# A nanobody against a DUF1971 domain-containing protein

The nanobody covered a face of β-strands and adjoining loops on its target, a DUF1971 domain-containing protein from an unclassified Symbiopectobacterium. Aromatic rings and methionines shared this surface with an aspartate and exposed backbone groups.

Target sequence: MMISIPENYIHKYASTFWSHDSLPELVLGIHASKPGVYGSLSVMQGAVSYQVFSAADAPMPDSETRIEAGAFWVMTPDQWQRIAPLTEDSYFMIDFFADPEVKLQGFGLNKVLNVVERGIE

Starting binder: QVQLQESGGGLVQAGGSLRLSCAGSGRTSGILSMAWFRQAPGKEREFVSSIHLIIGETVYRDSVKGRFTIARDNAANAVYLQMNSLKPEDTAVYYCAAFDIRGQYTYWGQGTQVTVSS

Predicted complex (target, then binder):
């Protein structure tokens, strides 16, 4: 299945390259991008699992997709999602795209993801 | 639609150096990352290094960290792989890859042979 990022959308933000040990807490939990923000998950080494959930508090994913090195996956803005490294040697990153008219505010990942800081308390 | 041309491979003694180059041509506007992979006979292709063309960040497989350096030429869609302290285990065909992140395609070069003799 191939979902396309809209042709007029532009690159807004890139993560760093993440590993098994460097994945931020925001991405480890179930999260969503800000409205209208697409992600493109790129796997350079190893493999990752892309999981989709029906709700932010769903106990189980509705679907799970394995993405191998050299492959990509489009993360749509209307999904609750989680990324899980499947191998200790995984390297991957996300590039984010949105309509040129969208103004993203915040710092770092907060520009593109909804901040759900529930575990900090 | 994107063509990649590798150069710089060859035969070198252990401990030596080589510099690989990869030049991209054609419709390159969607390419956000470039990478090197390698494949030795009888083995699966493996990741070597990647560079993100917007933010300039690099990543390396553990076995080449400190010995290999990936860099880009800002004037062209080109990347280099400087390979120092080469070992016989680095012997492989090295492939350049260009990642069209938006279009979800990977473009591959034809490869260049690197042979490291003991």
């Amino acid at each position: 299945m191939m979902i396309s990022i809209p042709e007029n959308y532009i690159h807004k933000y890139a993560s760093t390259f993440w590993s098994h040990d460097s994945l931020p807490e925001l991405v480890l939990g179930i999260h969503a991008s800000k409205p209208g923000v697409y992600g493109s998950l790129s796997v350079m080494q190893g493999a990752v699992s892309y999981q989709v959930f029906s709700a932010a508090d769903a106990p189980m994913p509705d679907s799970e997709t394995r993405i191998e090195a050299g492959a990509f996956w489009v993360m749509t803005p209307d999904q609750w999602q989680r990324i899980a490294p499947l191998t200790e040697d995984s390297y991957f990153m996300i590039d984010f795209f949105a309509d040129p008219e969208v103004k993203l505010q915040g710092f770092g990942l907060n520009k593109v993801l909804n901040v759900v800081e529930r575990g900090i308390e | 639609q994107v063509q990649l041309q590798e150069s710089g491979g060859g035969l070198v003694q252990a401990g030596g150096s080589l510099r690989l180059s990869c030049a991209g041509s054609g419709r390159t506007s969607g390419i956000l990352s470039m990478a090197w992979f390698r494949q030795a006979p009888g083995k699966e292709r493996e990741f070597v290094s990647s560079i993100h063309l917007i933010i300039g960040e690099t990543v390396y497989r553990d076995s080449v960290k400190g010995r290999f350096t990936i860099a880009r030429d800002n004037a062209a869609n080109a990347v280099y792989l400087q390979m120092n302290s080469l070992k016989p285990e680095d012997t492989a065909v090295y492939y350049c890859a260009a990642f069209d992140i938006r279009g979800q395609y990977t473009y591959w070069g034809q490869g260049t042979q690197v042979t490291v003799s003991s």

All structures and binding effects described here were computed, not measured. Numbering is sequential along each chain, with no antibody scheme, and residues belong to the binder unless assigned to the target. Each design was made from, and compared with, the best sequence so far, called the template.

## 1. E57D

E57D gave a predicted gain in affinity and became the template. Like glutamate, this CDR2 aspartate touched target T16 and F17 and hydrogen-bonded to the latter's backbone. The shorter side chain may have made that bond at less cost in flexibility. S50 and H52 also gained contacts, while I101 lost a backbone hydrogen bond.

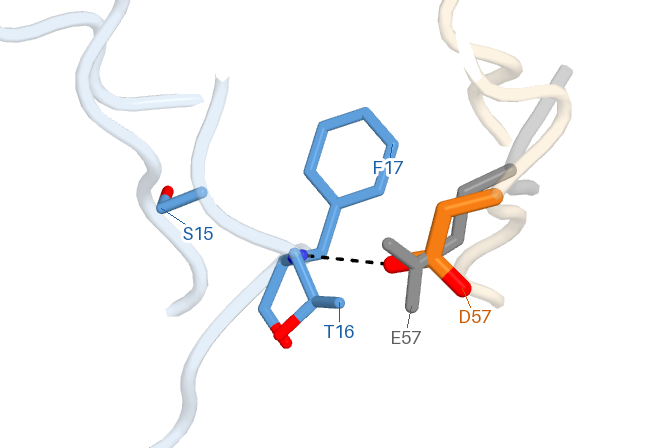
E57D beside target S15, T16 and F17, with the old side chain gray, the new one orange and target residues blue. Here and below, any dashes link polar atoms that lie close in one sampled model; the description keeps to bonds found in a majority of the models.

## 2. L32H+I101V

Carrying L32H+I101V, the binder matched the template in predicted affinity, and the pair was not kept. In CDR1, histidine retained target H11 and F97 but lost target D95. In CDR3, valine traded packing against target S40 for a backbone hydrogen bond to it.

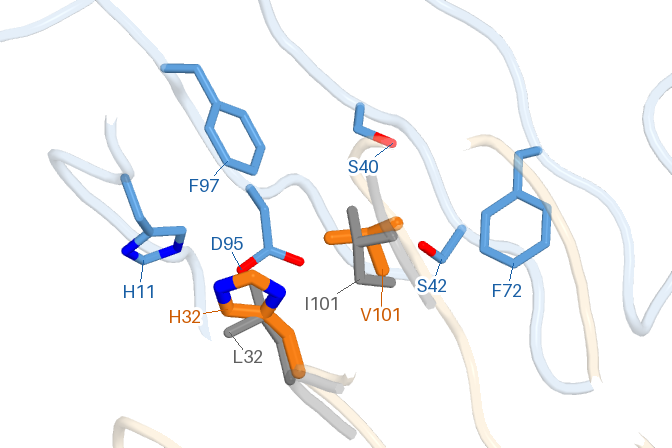
L32H+I101V with target H11, S40, D95 and F97.

## 3. I54L

The sequence containing I54L was predicted to bind about as tightly as the template, which stayed in place. Leucine reached target H11, whereas the CDR2 isoleucine had no consistent partner, but the added contact brought no evident benefit.

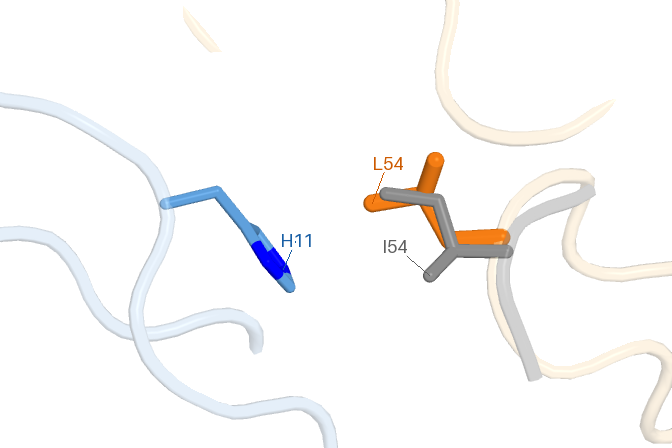
I54L beside target H11.

## 4. F99N

The F99N variant was predicted to lose much of its affinity. The CDR3 phenylalanine had rested against target M44 and F72, and with asparagine no reliable complex emerged. A small polar amide was probably a poor partner for these nonpolar side chains.

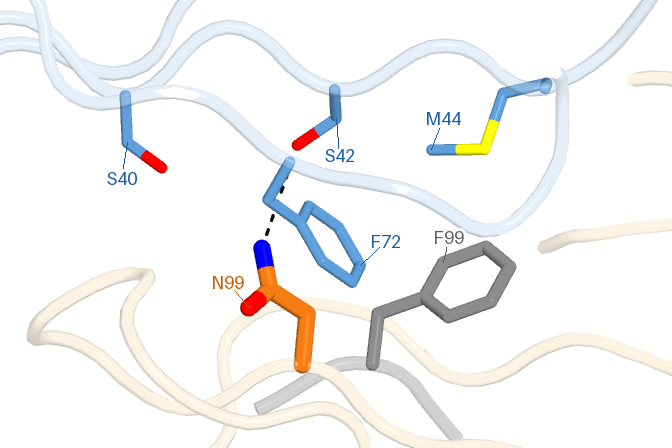
F99N near target M44 and F72.

## 5. H52N+D100G

H52N+D100G brought a large predicted loss. The CDR2 histidine had touched target A14, F17 and M93 and hydrogen-bonded to target D95; asparagine kept only target F17 and M93. D100 had merely grazed target F72, but glycine may have loosened CDR3, so either substitution could have contributed.

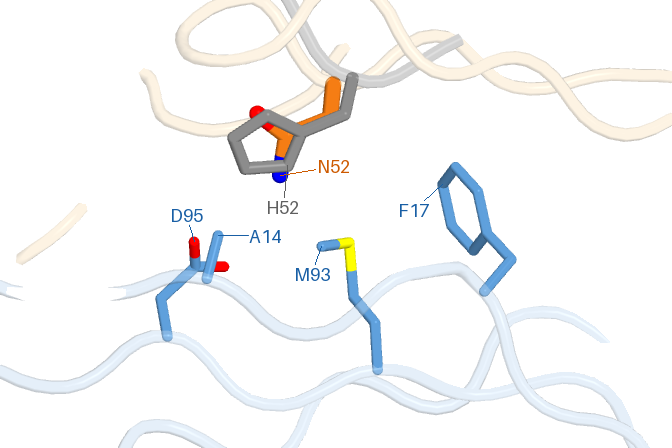
H52N among target A14, F17, M93 and D95.

## 6. I51L+F99P

With I51L+F99P, the modelled interaction was far weaker, and the binder could not be placed reliably. I51 had only brushed target F17. Proline removed the ring that met target M44 and F72 and may have distorted CDR3, although its effect was not isolated.

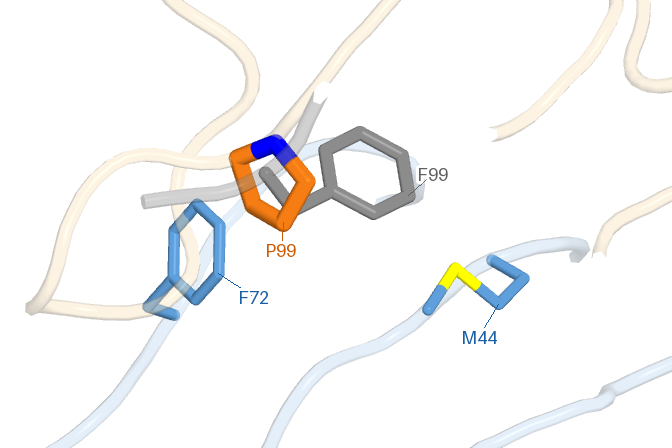
F99P near target M44 and F72, with the variant overlaid on the template's pose.

## 7. L32I+V59T

The L32I+V59T sequence was predicted to bind far more loosely. Isoleucine kept target F97 but lost target H11 and D95, while threonine kept target F17 but lost target Y91. Earlier branching at position 32 and added polarity at 59 could each have spoiled the fit.

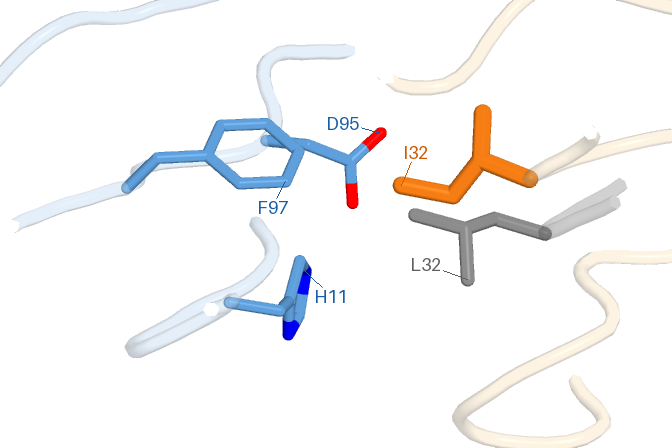
L32I beside target H11, D95 and F97.

## 8. F99M

The F99M variant fell sharply in computed affinity and gave no dependable binding geometry. Methionine is hydrophobic but flexible, which suggested that target M44 and F72 needed more than a nonpolar neighbor.

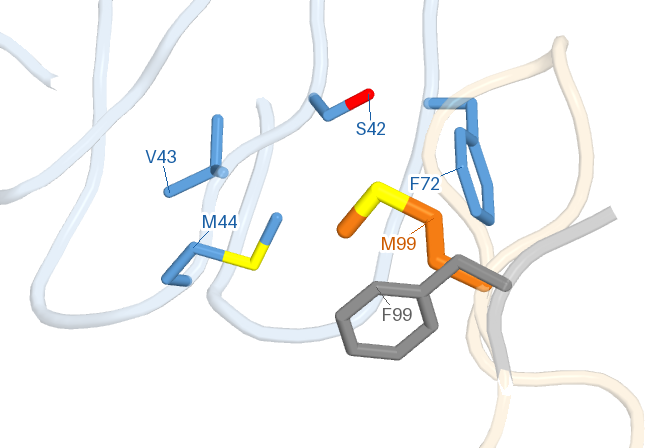
F99M near target M44 and F72, superimposed on the template's pose.

## 9. V59L

V59L produced a predicted loss of affinity. Leucine preserved valine's contacts with target F17 and Y91 and added target M44, but framework K65 lost its hydrogen bond to target Y91. The extra bulk may have disturbed an already close fit.

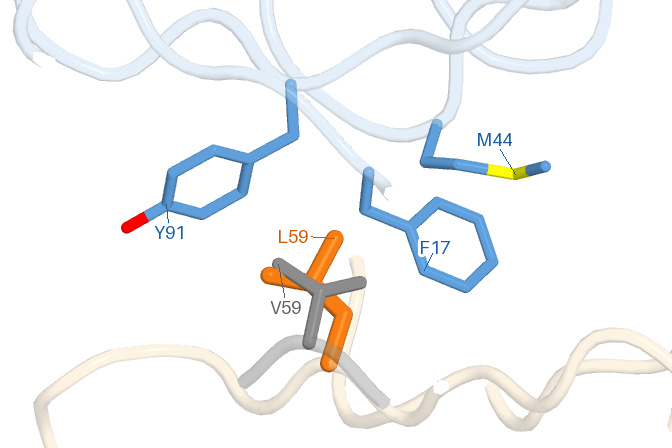
V59L among target F17, M44 and Y91.

## 10. S50I+H52N

Carrying S50I+H52N, the binder formed a far weaker predicted interaction. Isoleucine added target M44 to serine's contact with target F17. Asparagine retained the bond to target D95 but lost target A14 and M93. D57 also lost its bond to the target backbone, suggesting that CDR2 had shifted.

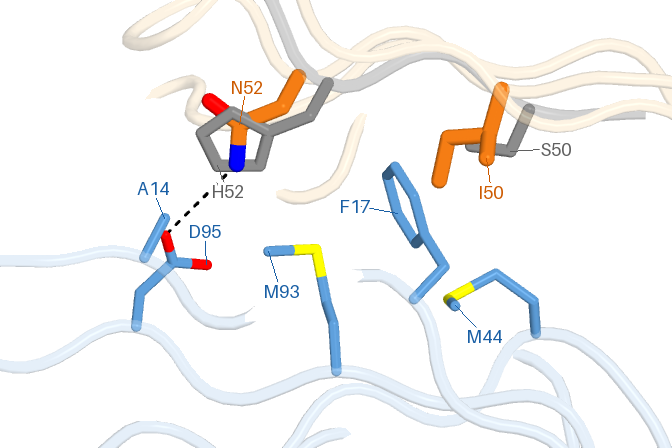
S50I+H52N with target A14, F17, M44, M93 and D95.

## 11. H52Y+I54G

The sequence containing H52Y+I54G was computed to bind much more loosely, with no trustworthy structure. Tyrosine may have been too large for histidine's place beside target D95. I54 had lacked a stable contact, but glycine could have made the loop too mobile.

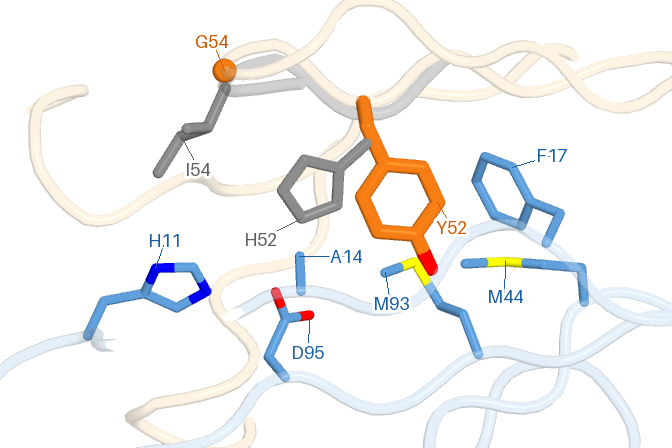
H52Y+I54G laid onto the template's pose near target H11, F17, M93 and D95.

## 12. S50W+V59Y

The S50W+V59Y variant lost heavily in predicted affinity, and its placement was uncertain. Both original residues had touched target F17, and V59 also met target Y91. Two large rings probably overcrowded this patch.

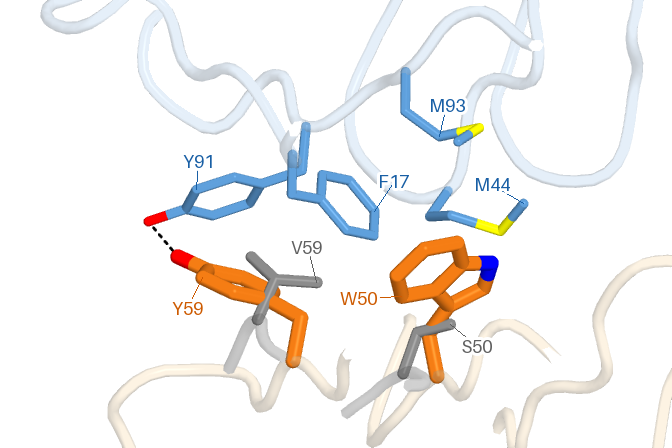
S50W+V59Y near target F17, M44, Y91 and M93.

## 13. L32K+T58S

L32K+T58S gave a large predicted loss. Lysine formed a salt bridge with target D95 and a hydrogen bond to target S42, but gave up leucine's contacts with target H11 and F97. The new bonds may not have repaid the cost of stripping water from a charge. Position 58 still only skimmed target F17.

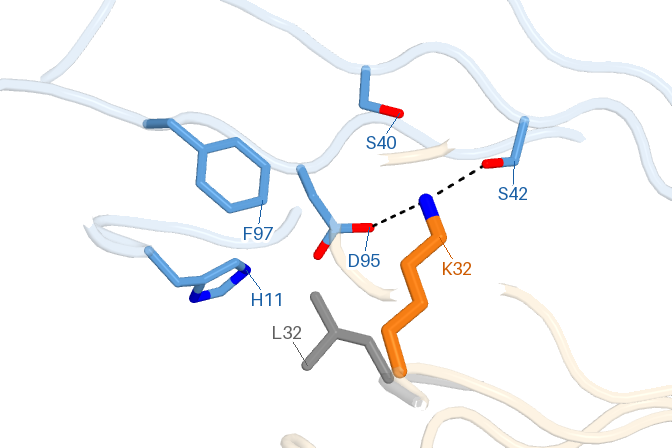
L32K among target H11, S42, D95 and F97.

## 14. I55Y+T58Y

With I55Y+T58Y, the computed interaction was much weaker. Y55 kept isoleucine's contact with target A14 and added target H11, while position 58 remained peripheral. H52 lost target F17 and K65 its bond to target Y91, perhaps because the added bulk displaced CDR2.

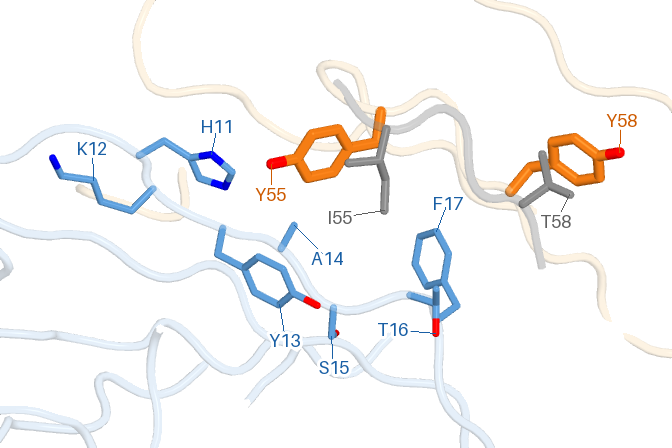
I55Y+T58Y along target residues H11 to F17.

## 15. F99L

The F99L sequence was predicted to bind far less tightly and yielded no credible complex. Leucine, like asparagine and methionine, failed to replace phenylalanine, implying that target M44 and F72 favored a flat aromatic ring.

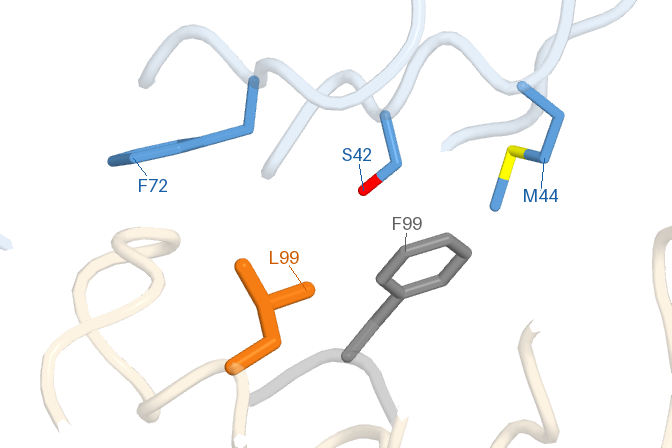
F99L near target S42, M44 and F72.

## 16. S33I+T58S

The S33I+T58S variant gained predicted affinity and became the template. S33 had scarcely reached target M44 and M93, whereas isoleucine packed against both and against target F17. Framework F47 also gained target Y91. Because position 58 stayed marginal, filling this hydrophobic patch was the likelier explanation, though neither substitution was tested alone.

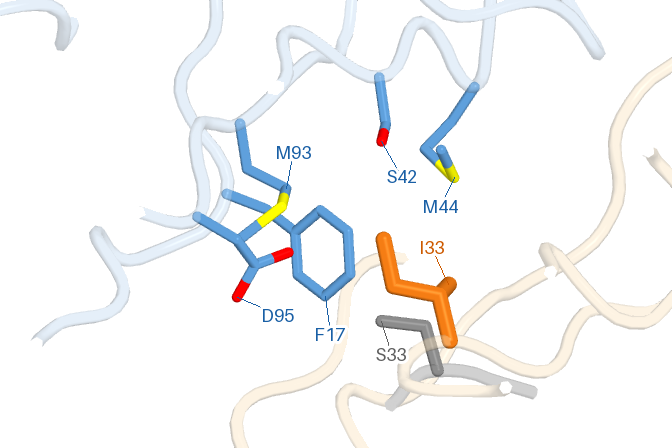
S33I among target F17, M44 and M93.

## 17. S50R+I101F

S50R+I101F caused a steep predicted loss. Arginine kept target F17 but lost target M44, which serine touched in the new template. Phenylalanine retained target F97 and added target I5, yet L32, F47 and H52 each lost a contact. Crowding, or charge beside a nonpolar patch, may have been responsible.

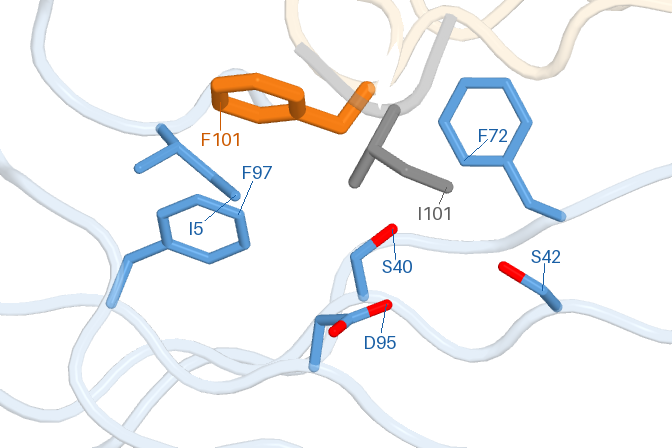
I101F with target I5, F72, D95 and F97.

## 18. I101V+T106L

Carrying I101V+T106L, the binder formed a stronger predicted interaction and became the template. Valine kept target F97, added target D95 and made a backbone hydrogen bond to target S40. Leucine packed against target G70, replacing threonine's bond to that backbone. The smaller valine may have let CDR3 settle closer, but the two effects were not separated.

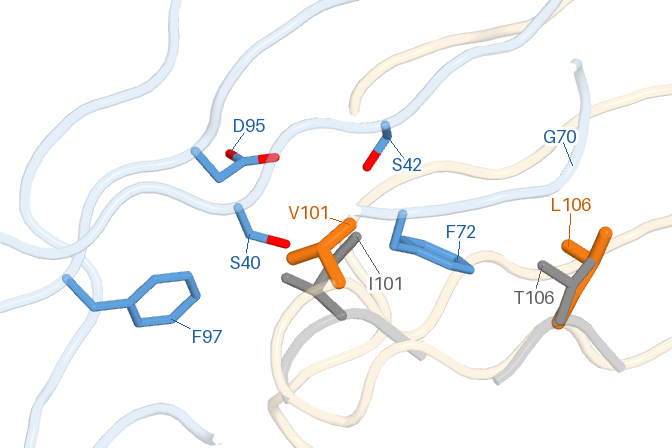
I101V+T106L with target S40, G70, D95 and F97.

## 19. G103Q

The sequence containing G103Q bound with essentially unchanged predicted tightness and was not retained. Neither residue engaged the target consistently, and neighboring Q104 lost a hydrogen bond to the backbone of target I3 without evident cost.

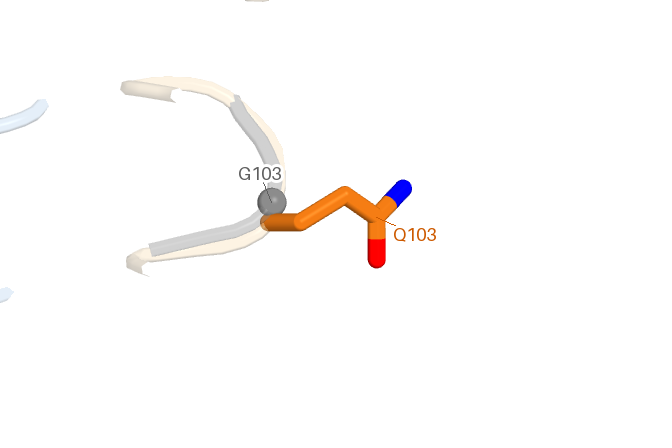
G103Q, with no target residue near enough to be drawn.

## What the predictions favor

The best design came from step 18 and carried S33I+E57D+T58S+I101V+T106L. Its predicted binding was far better than that of the starting nanobody, and its interface was modelled with confidence.

Final binder: QVQLQESGGGLVQAGGSLRLSCAGSGRTSGILIMAWFRQAPGKEREFVSSIHLIIGDSVYRDSVKGRFTIARDNAANAVYLQMNSLKPEDTAVYYCAAFDVRGQYLYWGQGTQVTVSS

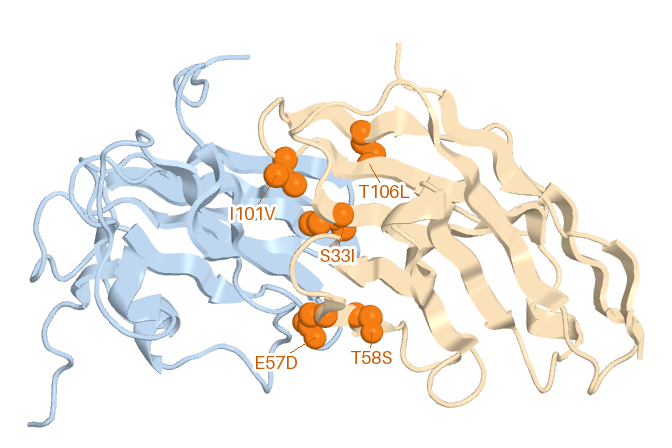
The final complex, with the target pale blue, the binder pale orange and the substituted side chains as orange spheres.

The predictions favored a closely fitted hydrophobic center. The clearest requirement was phenylalanine at binder position 99, against target M44 and F72. Isoleucine at 33 covered target F17, M44 and M93, flanked by a small serine at 50, valine at 59 and framework F47. Leucine at 32 met target H11 and D95, valine at 101 met target D95 and F97, and leucine at 106 lay against target G70.

The favored polar partners were histidine at 52 for target D95 and a short aspartate at 57 for the backbone of target F17. R102 and Q104 bonded to the target's N-terminal backbone, and Y60, D62 and K65 to target Y91, although none was varied.

The predictions argued against replacing F99 or enlarging V59. Less directly, paired substitutions argued against replacing H52, introducing charge at 32 or 50, and crowding CDR2 with large rings. A new contact alone was no assurance of better predicted binding, especially when established ones were lost.